Nanobody variants against chloroplast ribosomal protein L16

The surface covered by this nanobody consisted of an arginine-rich helix, a neighbouring strand and the loop that joins them. It belongs to the chloroplast 50S ribosomal protein L16 of rosids. All structures and outcomes described here were computed, so they reflect predicted interface quality and have not been tested by experiment.

Target sequence: MKGISYRGNRICFGRYALQALEPAWITSRQIEAGRRAMTRNVRRGGKLWVRIFPDKPVTVRPTETRMGSGKGSPEYWVAVVKPGRILYEMSGVAENIARKAISIAASKMPIKTQFIISG

Starting nanobody sequence: EVQLVESGGGLVQAGGSLRLFCAASGFTFSRYAMAWLRQAPGKRREWVADISPLGLGDYADSVKDRFTISRDNAKNTVSLQMNSLKPEDTAIYFCARPPGEYAFLFGGQAEGYDYWGQGTQVTVSS

Structure prediction before any mutation:
């Protein structure tokens, strides 16, 4: 058996995936929106993997005066995504269900994406 | 070695509150979703709540608005605050880990977790 590849642009865990076609900073809020949409659209049986991690903090300049709260604290977190990056994977569901669930997750992303199948 | 140890169970009157804790060790806790499940006498295990690595919770309809799941990544703990308890909440409560970093099991799944605690008994008297 050959070793498992951990490349971010290949399916590693599931049978179906959502793949980025454009570069972006994807916020933790967007990532969670996609996850929740997929989880709620698939009622039973299946696994979901979130393949991106929002490990980059972003500090946003206040729109008010420079006095007050928010001094240097991160406003939100993002995952840095390049074209080809796998965003989500899923298994244990029929293809038509996977396409529907993944299309809803795609609508939460700020960039063009595509549905792909392992193998 | 992955370990999950639940605590905080006990006997409580209907309408009361209880907080459960799960201490986790042996893995990079901050990269995993965590879940609480329960098993009432004579019933199948059911999913109660889960929490993403970033701290966002989701709940079974039967406990929504009464239970709150939270995590402390610095202490490697997950907790479940249970308010307005009912006799039907009586069960053994288990802390469980989905397989793989950033992995989730789809809504309401009681199977597919790769590690479990021993469970803590919650009994709600009427």
């Amino acid at each position: 058996m050959k070793g498992i590849s951990y490349r971010g642009n290949r399916i590693c865990f599931g049978r179906y995936a959502l793949q980025a076609l454009e570069p972006a900073w994807i916020t933790s809020r967007q990532i969670e929106a996609g996850r929740r949409a997929m989880t709620r659209n698939v009622r039973r049986g299946g696994k979901l993997w979130v393949r991106i991690f929002p490990d980059k903090p972003v500090t946003v300049r206040p729109t008010e005066t420079r006095m007050g709260s928010g001094k240097g604290s991160p406003e939100y977190w993002v995952a840095v995504v390049k074209p080809g990056r796998i965003l989500y994977e899923m298994s244990g569901v029929a293809e038509n269900i996977a396409r529907k669930a993944i299309s809803i997750a795609a609508s939460k992303m700020p960039i063009k994406t595509q549905f792909i199948i392992s193998g | 070695e992955v370990q999950l140890v639940e605590s905080g169970g006990g006997l409580v009157q209907a309408g009361g509150s209880l907080r459960l804790f799960c201490a986790a060790s042996g893995f990079t806790f901050s990269r995993y979703a965590m879940a609480w499940l329960r098993q009432a006498p004579g019933k199948r295990r059911e999913w109660v709540a889960d929490i993403s690595p970033l701290g966002l919770g989701d709940y079974a309809d039967s406990v929504k608005d009464r239970f709150t799941i939270s995590r402390d990544n610095a202490k490697n703990t997950v907790s479940l605050q249970m308010n307005s308890l009912k006799p039907e909440d009586t069960a053994i409560y288990f802390c469980a880990r989905p397989p793989g970093e950033y992995a989730f099991l789809f809504g309401g799944q009681a199977e597919g977790y790769d590690y479990w605690g021993q469970g803590t008994q919650v009994t709600v008297s009427s």

Residues are numbered sequentially along each chain, without an antibody numbering scheme. In the starting model, the binder's CDR2 loop lay mainly against the target helix, near E32, R36 and R40, while CDR3 followed the target's loop and strand from G45 to V50. Each candidate made one change to the running best, which at first was the starting design.

The first candidate carried F104L in CDR3. The phenylalanine had rested against target R35 and V50, with a backbone hydrogen bond to target L48. Predicted affinity fell, and the variant could not be placed confidently on the target. Leucine is also hydrophobic, so the size or flatness of the ring may have been what was missed.

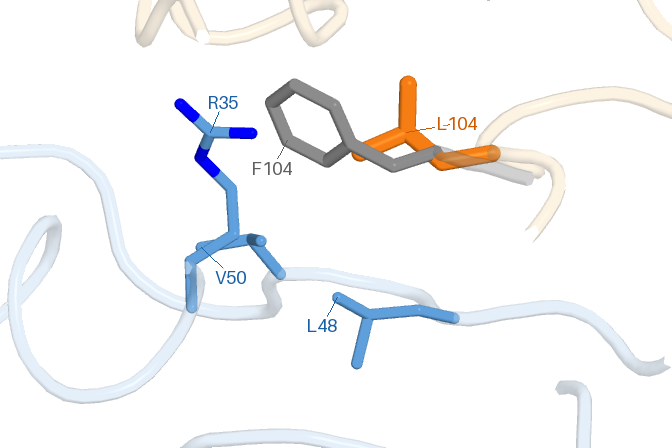
F104L is shown with target R35, L48 and V50, with the old side chain gray, the new one orange and target residues blue. Throughout, dashed lines are the polar contacts of just the one model drawn; only those that persist from model to model count as bonds in the text.

In CDR2, L54D replaced a leucine that had touched target P54. This candidate was inferior by the score and gave no reliable pose. A carboxylate is a poor partner for a nonpolar proline ring, which may explain why an acid did not help even on such a basic target.

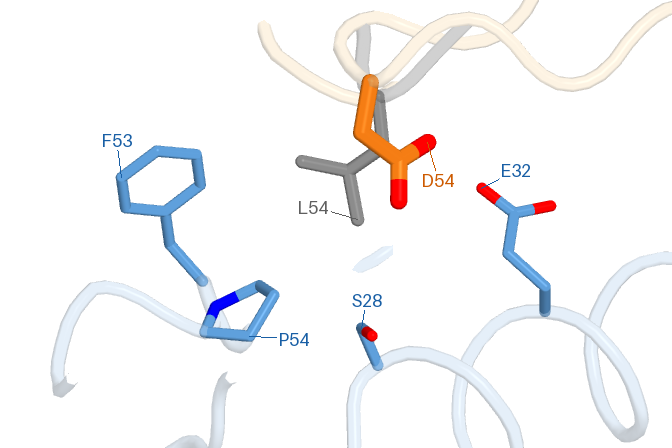
L54D is laid onto the earlier design's pose, beside target S28, E32, F53 and P54.

G57K put a lysine where a CDR2 glycine had hydrogen-bonded through its backbone to target R36. The change was predicted to diminish binding, and the resulting pose was uncertain. The added positive charge may have been unwelcome near the helix's arginines, or the loop may have needed glycine's flexibility.

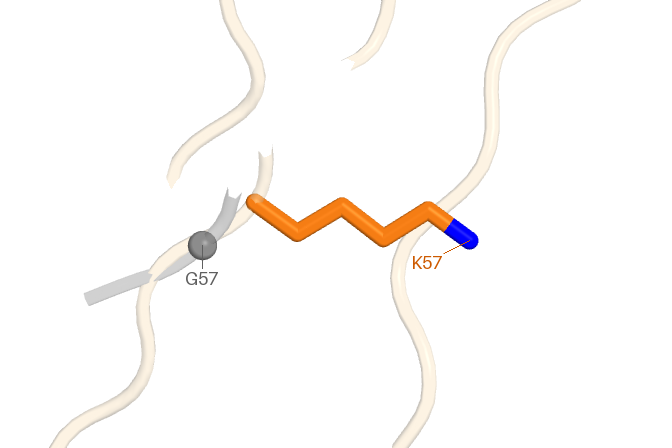
G57K is shown with no target residue close enough to be drawn.

S52M exchanged a CDR2 serine, hydrogen-bonded to target E32, for methionine. Predicted affinity decreased, and no dependable model of the complex emerged. Methionine is longer and lacks a hydroxyl, so it probably gave up the bond while demanding more room.

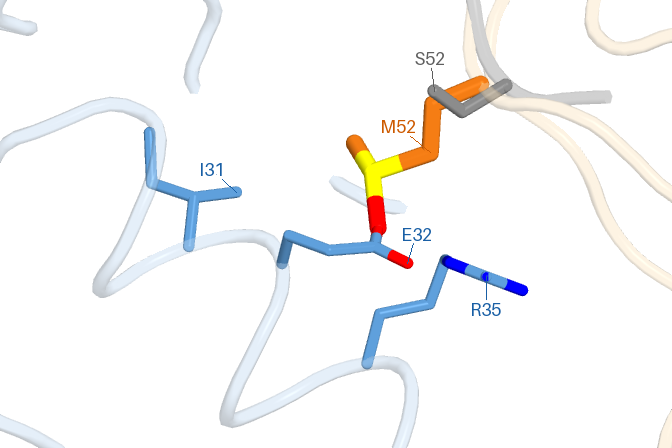
S52M is shown with target I31, E32 and R35.

F104I substituted isoleucine for the binder ring that lay against target R35 and V50. It was predicted to be harmful, and the binder's placement was again doubtful. Together with the leucine result, this suggested that hydrophobicity alone did not satisfy the position.

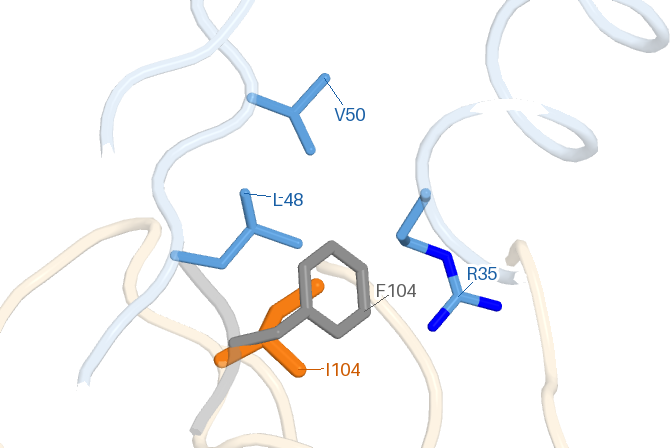
F104I is shown with target R35, L48 and V50.

F106L altered a CDR3 residue nestled between the target's helix and strand, among M38, T39, V42, G46, K47, L48 and M90. Predicted affinity rose, and the candidate became the running best. Leucine kept those neighbours except M38 and added a backbone hydrogen bond with target G46, although binder G57 lost its bond to target R36. A smaller hydrophobic side chain plausibly let the main chain settle closer to the target loop.

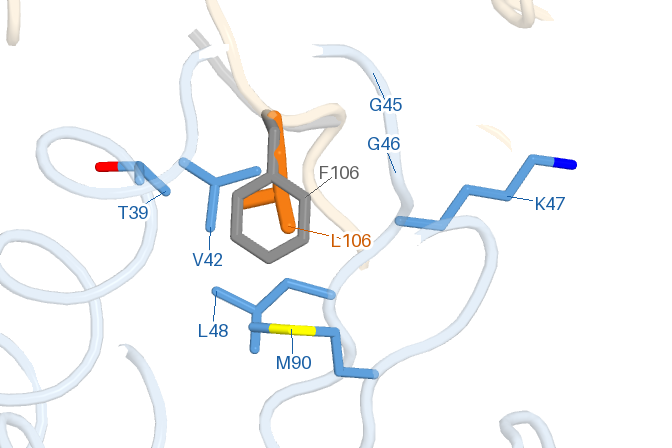
F106L is shown among target T39, V42, G45, G46, K47, L48 and M90.

L106N then replaced that leucine, whose neighbours included target V42, L48 and M90. Predicted affinity fell steeply, leaving no trustworthy pose. Asparagine is close to leucine in size, so the likely problem was placing a polar amide in a largely nonpolar hollow. Leucine was retained.

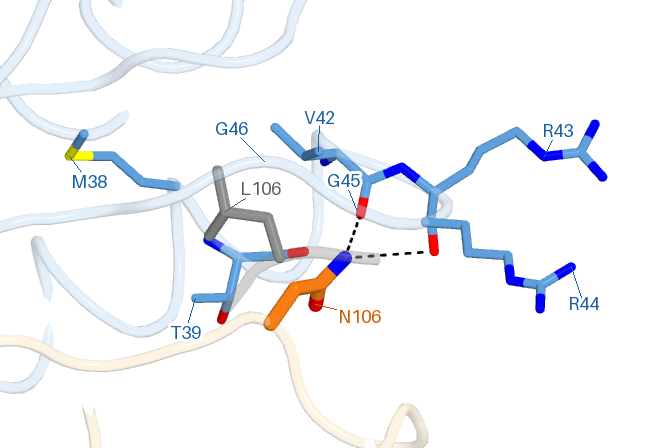
L106N is shown with target M38, T39, V42, R43, R44, G45 and G46.

F104A removed the ring that, in the running best, contacted target R35, L48 and V50. The candidate was far inferior by the score and could not be positioned with confidence. A methyl group presumably left most of the space between those residues unfilled.

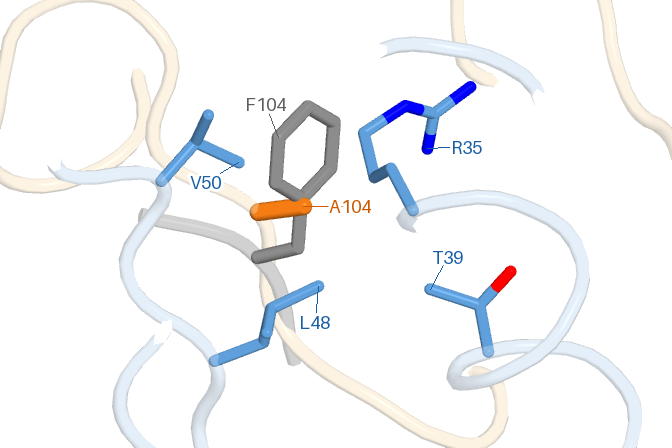
F104A is shown with target R35, T39, L48 and V50.

F104S traded the same ring, with its contacts to target R35, L48 and V50, for a small polar side chain. Predicted affinity decreased. Serine preserved the backbone hydrogen bond with target L48 but none of the packing, suggesting that the bond alone was insufficient. The contacts did not explain why serine cost less than alanine.

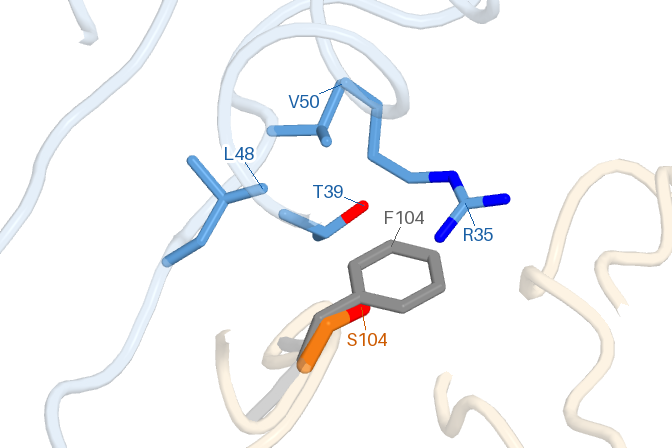
F104S is shown beside target R35, T39, L48 and V50.

G107I added a branched side chain to a CDR3 glycine whose backbone had bonded to that of target V42. It was predicted to diminish binding greatly, and the model did not settle on a credible pose. Isoleucine may have crowded the target loop or prevented a backbone conformation that glycine adopts easily.

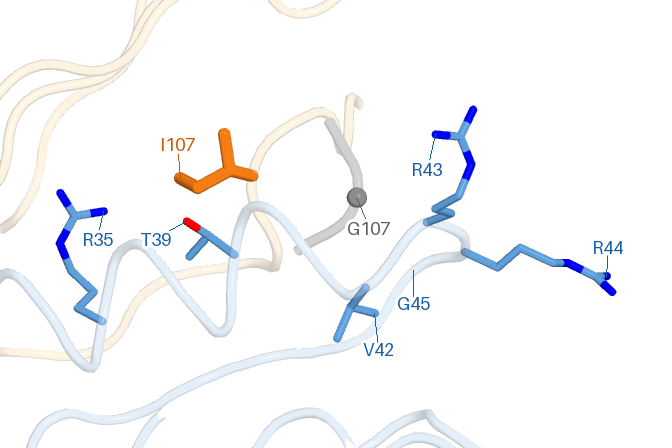
G107I is laid onto the earlier design's pose, beside target R35, T39, V42, R43, R44 and G45.

F104E placed an acid where the binder's phenylalanine had met target R35, L48 and V50. Predicted affinity fell. Glutamate formed a salt bridge with R35 and kept the backbone bond with L48. Elsewhere, the backbones of binder L56 and G57 gained hydrogen bonds to target R35, and binder D58 gained one to target T39. However, binder P99 left target K47, and binder Y102 lost its backbone bond with target V50. The new polar contacts apparently could not repay the lost packing and strand pairing.

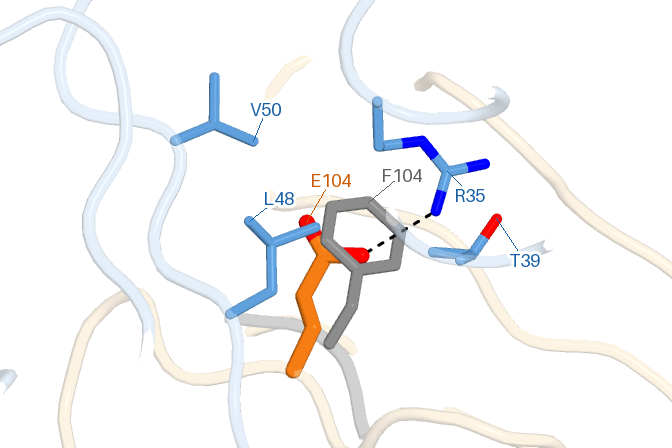
F104E is shown with target R35, T39, L48 and V50.

L105F enlarged a CDR3 leucine that had leaned on target K47. The change was predicted to be very harmful. With no reliable pose to inspect, the cause remained unclear, though a rigid ring may have fitted poorly beside the strand.

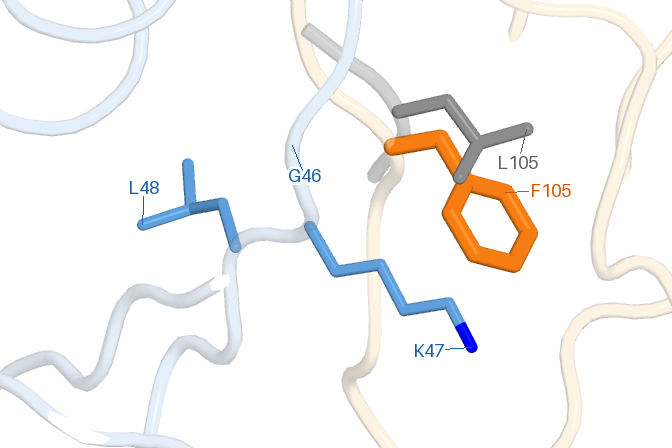
L105F is shown with target G46, K47 and L48.

F104Y added a hydroxyl to the binder ring lying against target R35, L48 and V50. It was predicted to be harmless but offered no clear gain, so the running best kept phenylalanine. Tyrosine reproduced the packing and the backbone bond with L48, while binder L54 picked up a contact with target E32. This supported the inference that position 104 needed an aromatic ring.

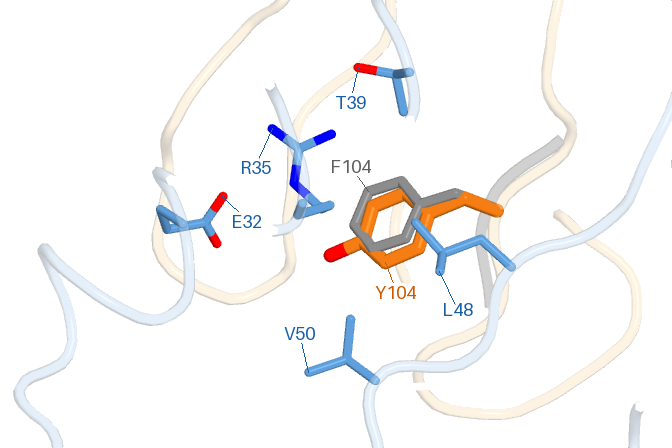
F104Y is shown with target E32, R35, T39, L48 and V50.

F104T put a short, branched, polar residue in place of the ring touching target R35, L48 and V50. The candidate was inferior by the score. Threonine held only the backbone bond with L48. Binder D58 also lost a salt bridge with target R36, and binder P99 lost contact with target K47. As with serine, the side chain seemed too small to do the ring's work.

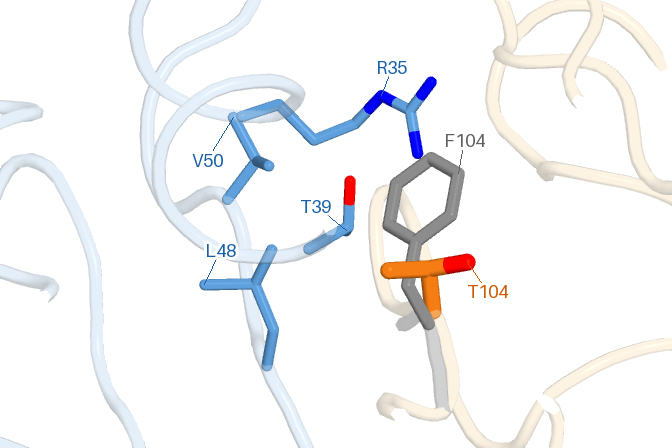
F104T is shown beside target R35, T39, L48 and V50.

S52T added a methyl group to the CDR2 serine that bonded to target E32. Predicted affinity decreased. Threonine lay against target R35 and no longer made the hydrogen bond, despite having a hydroxyl of its own. Taken with methionine, this suggested that the site favored a small residue able to point its hydroxyl toward E32.

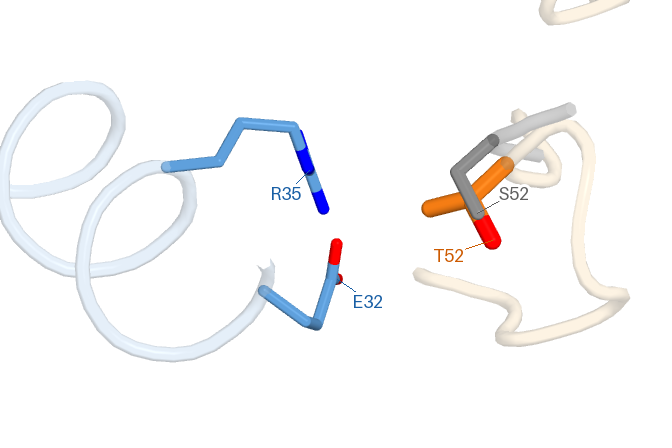
S52T is shown with target E32 and R35.

A103F enlarged a CDR3 alanine that had touched target W49. Predicted affinity increased sharply, making this the running best, with F106L carried along. The new ring contacted both W49 and K47 of the target. Side chains alternate along a strand, so these two share a face, and the tryptophan ring and lysine's hydrocarbon stem probably offered more surface than alanine could cover. Binder G57 regained its bond to target R36, while binder L54 left target P54, and binder P99 and L105 left target K47.

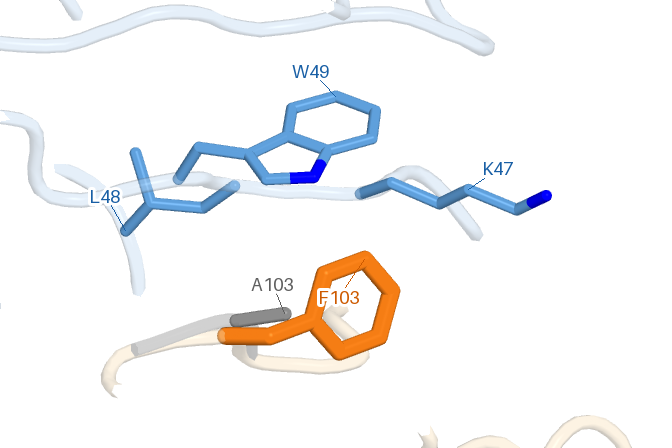
A103F is shown with target K47, L48 and W49.

G107L replaced the binder glycine, which now only grazed target V42, R43, R44 and G45. This candidate was far inferior by the score. Leucine packed against R43 and R44, and binder L54 returned to target P54, so the added contacts did not account for the loss. Since isoleucine had also fared badly, glycine's small size or backbone freedom was probably worth more than extra packing.

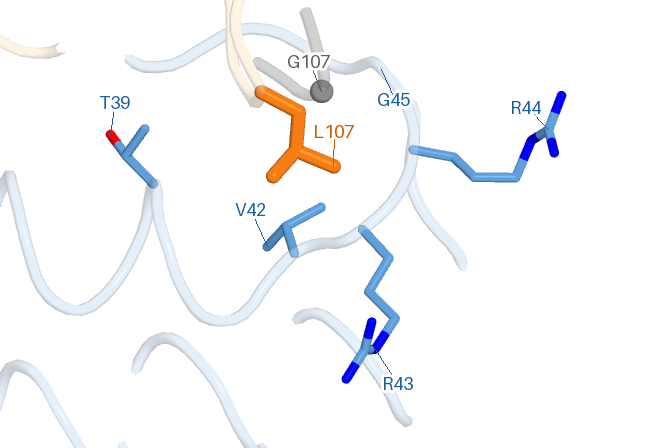
G107L is shown with target T39, V42, R43, R44 and G45.

L56Y changed a CDR2 leucine that lay against target E32 and R36. It was predicted to boost binding and became part of the running best. Tyrosine kept only the contact with E32, and binder Y102 gained packing against target V50. Meanwhile, binder G57 lost its bond to target R36, and binder D58 lost its salt bridge with target R40. A small shift may have seated CDR3 better, but the contacts gave no clear explanation.

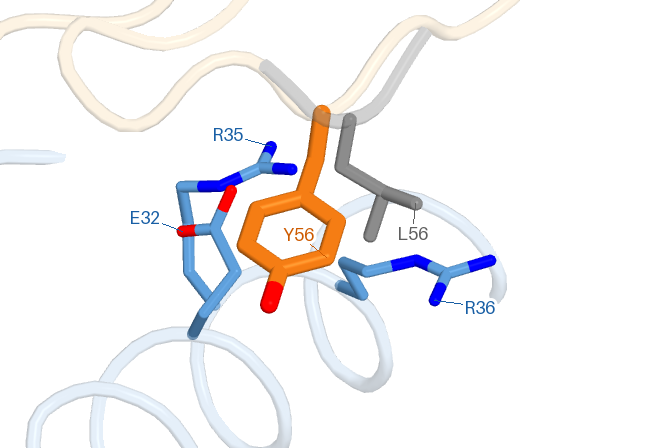
L56Y is shown with target E32, R35 and R36.

The best design overall combined F106L, A103F and L56Y. It was far superior to the start by the score, and its interface was predicted with confidence.

Final nanobody sequence: EVQLVESGGGLVQAGGSLRLFCAASGFTFSRYAMAWLRQAPGKRREWVADISPLGYGDYADSVKDRFTISRDNAKNTVSLQMNSLKPEDTAIYFCARPPGEYFFLLGGQAEGYDYWGQGTQVTVSS

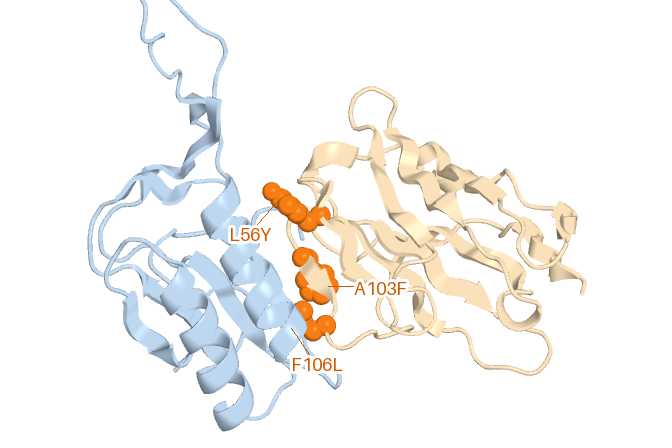
The whole final complex is shown with the target pale blue, the binder pale orange and the side chains changed by L56Y, A103F and F106L as orange spheres.

The predictions favored a binder whose CDR3 paired with the target's backbone, with binder Y102, F104 and L106 hydrogen-bonding to target V50, L48 and G46, respectively. On that frame, they favored phenylalanine at 103 over target K47 and W49, phenylalanine or tyrosine at 104 against target R35, L48 and V50, and leucine at 106 between helix and strand, followed by glycine at 107. In CDR2, the preferred arrangement gathered around target E32, with serine at 52 supplying a hydrogen bond and leucine at 54 and tyrosine at 56 supplying packing. Binder D58 formed a salt bridge with target R35 and binder Q109 met target G45 and G46, although these positions, like 102, were never varied.

The changes to avoid in the binder, by these predictions, were a nonaromatic residue at 104, a polar amide at 106, added bulk at 52, 105 or 107, aspartate at 54 and lysine at 57. Although this surface was rich in positive charge, neither added acid helped, and the predictions instead favored hydrophobic and aromatic side chains sized to each site.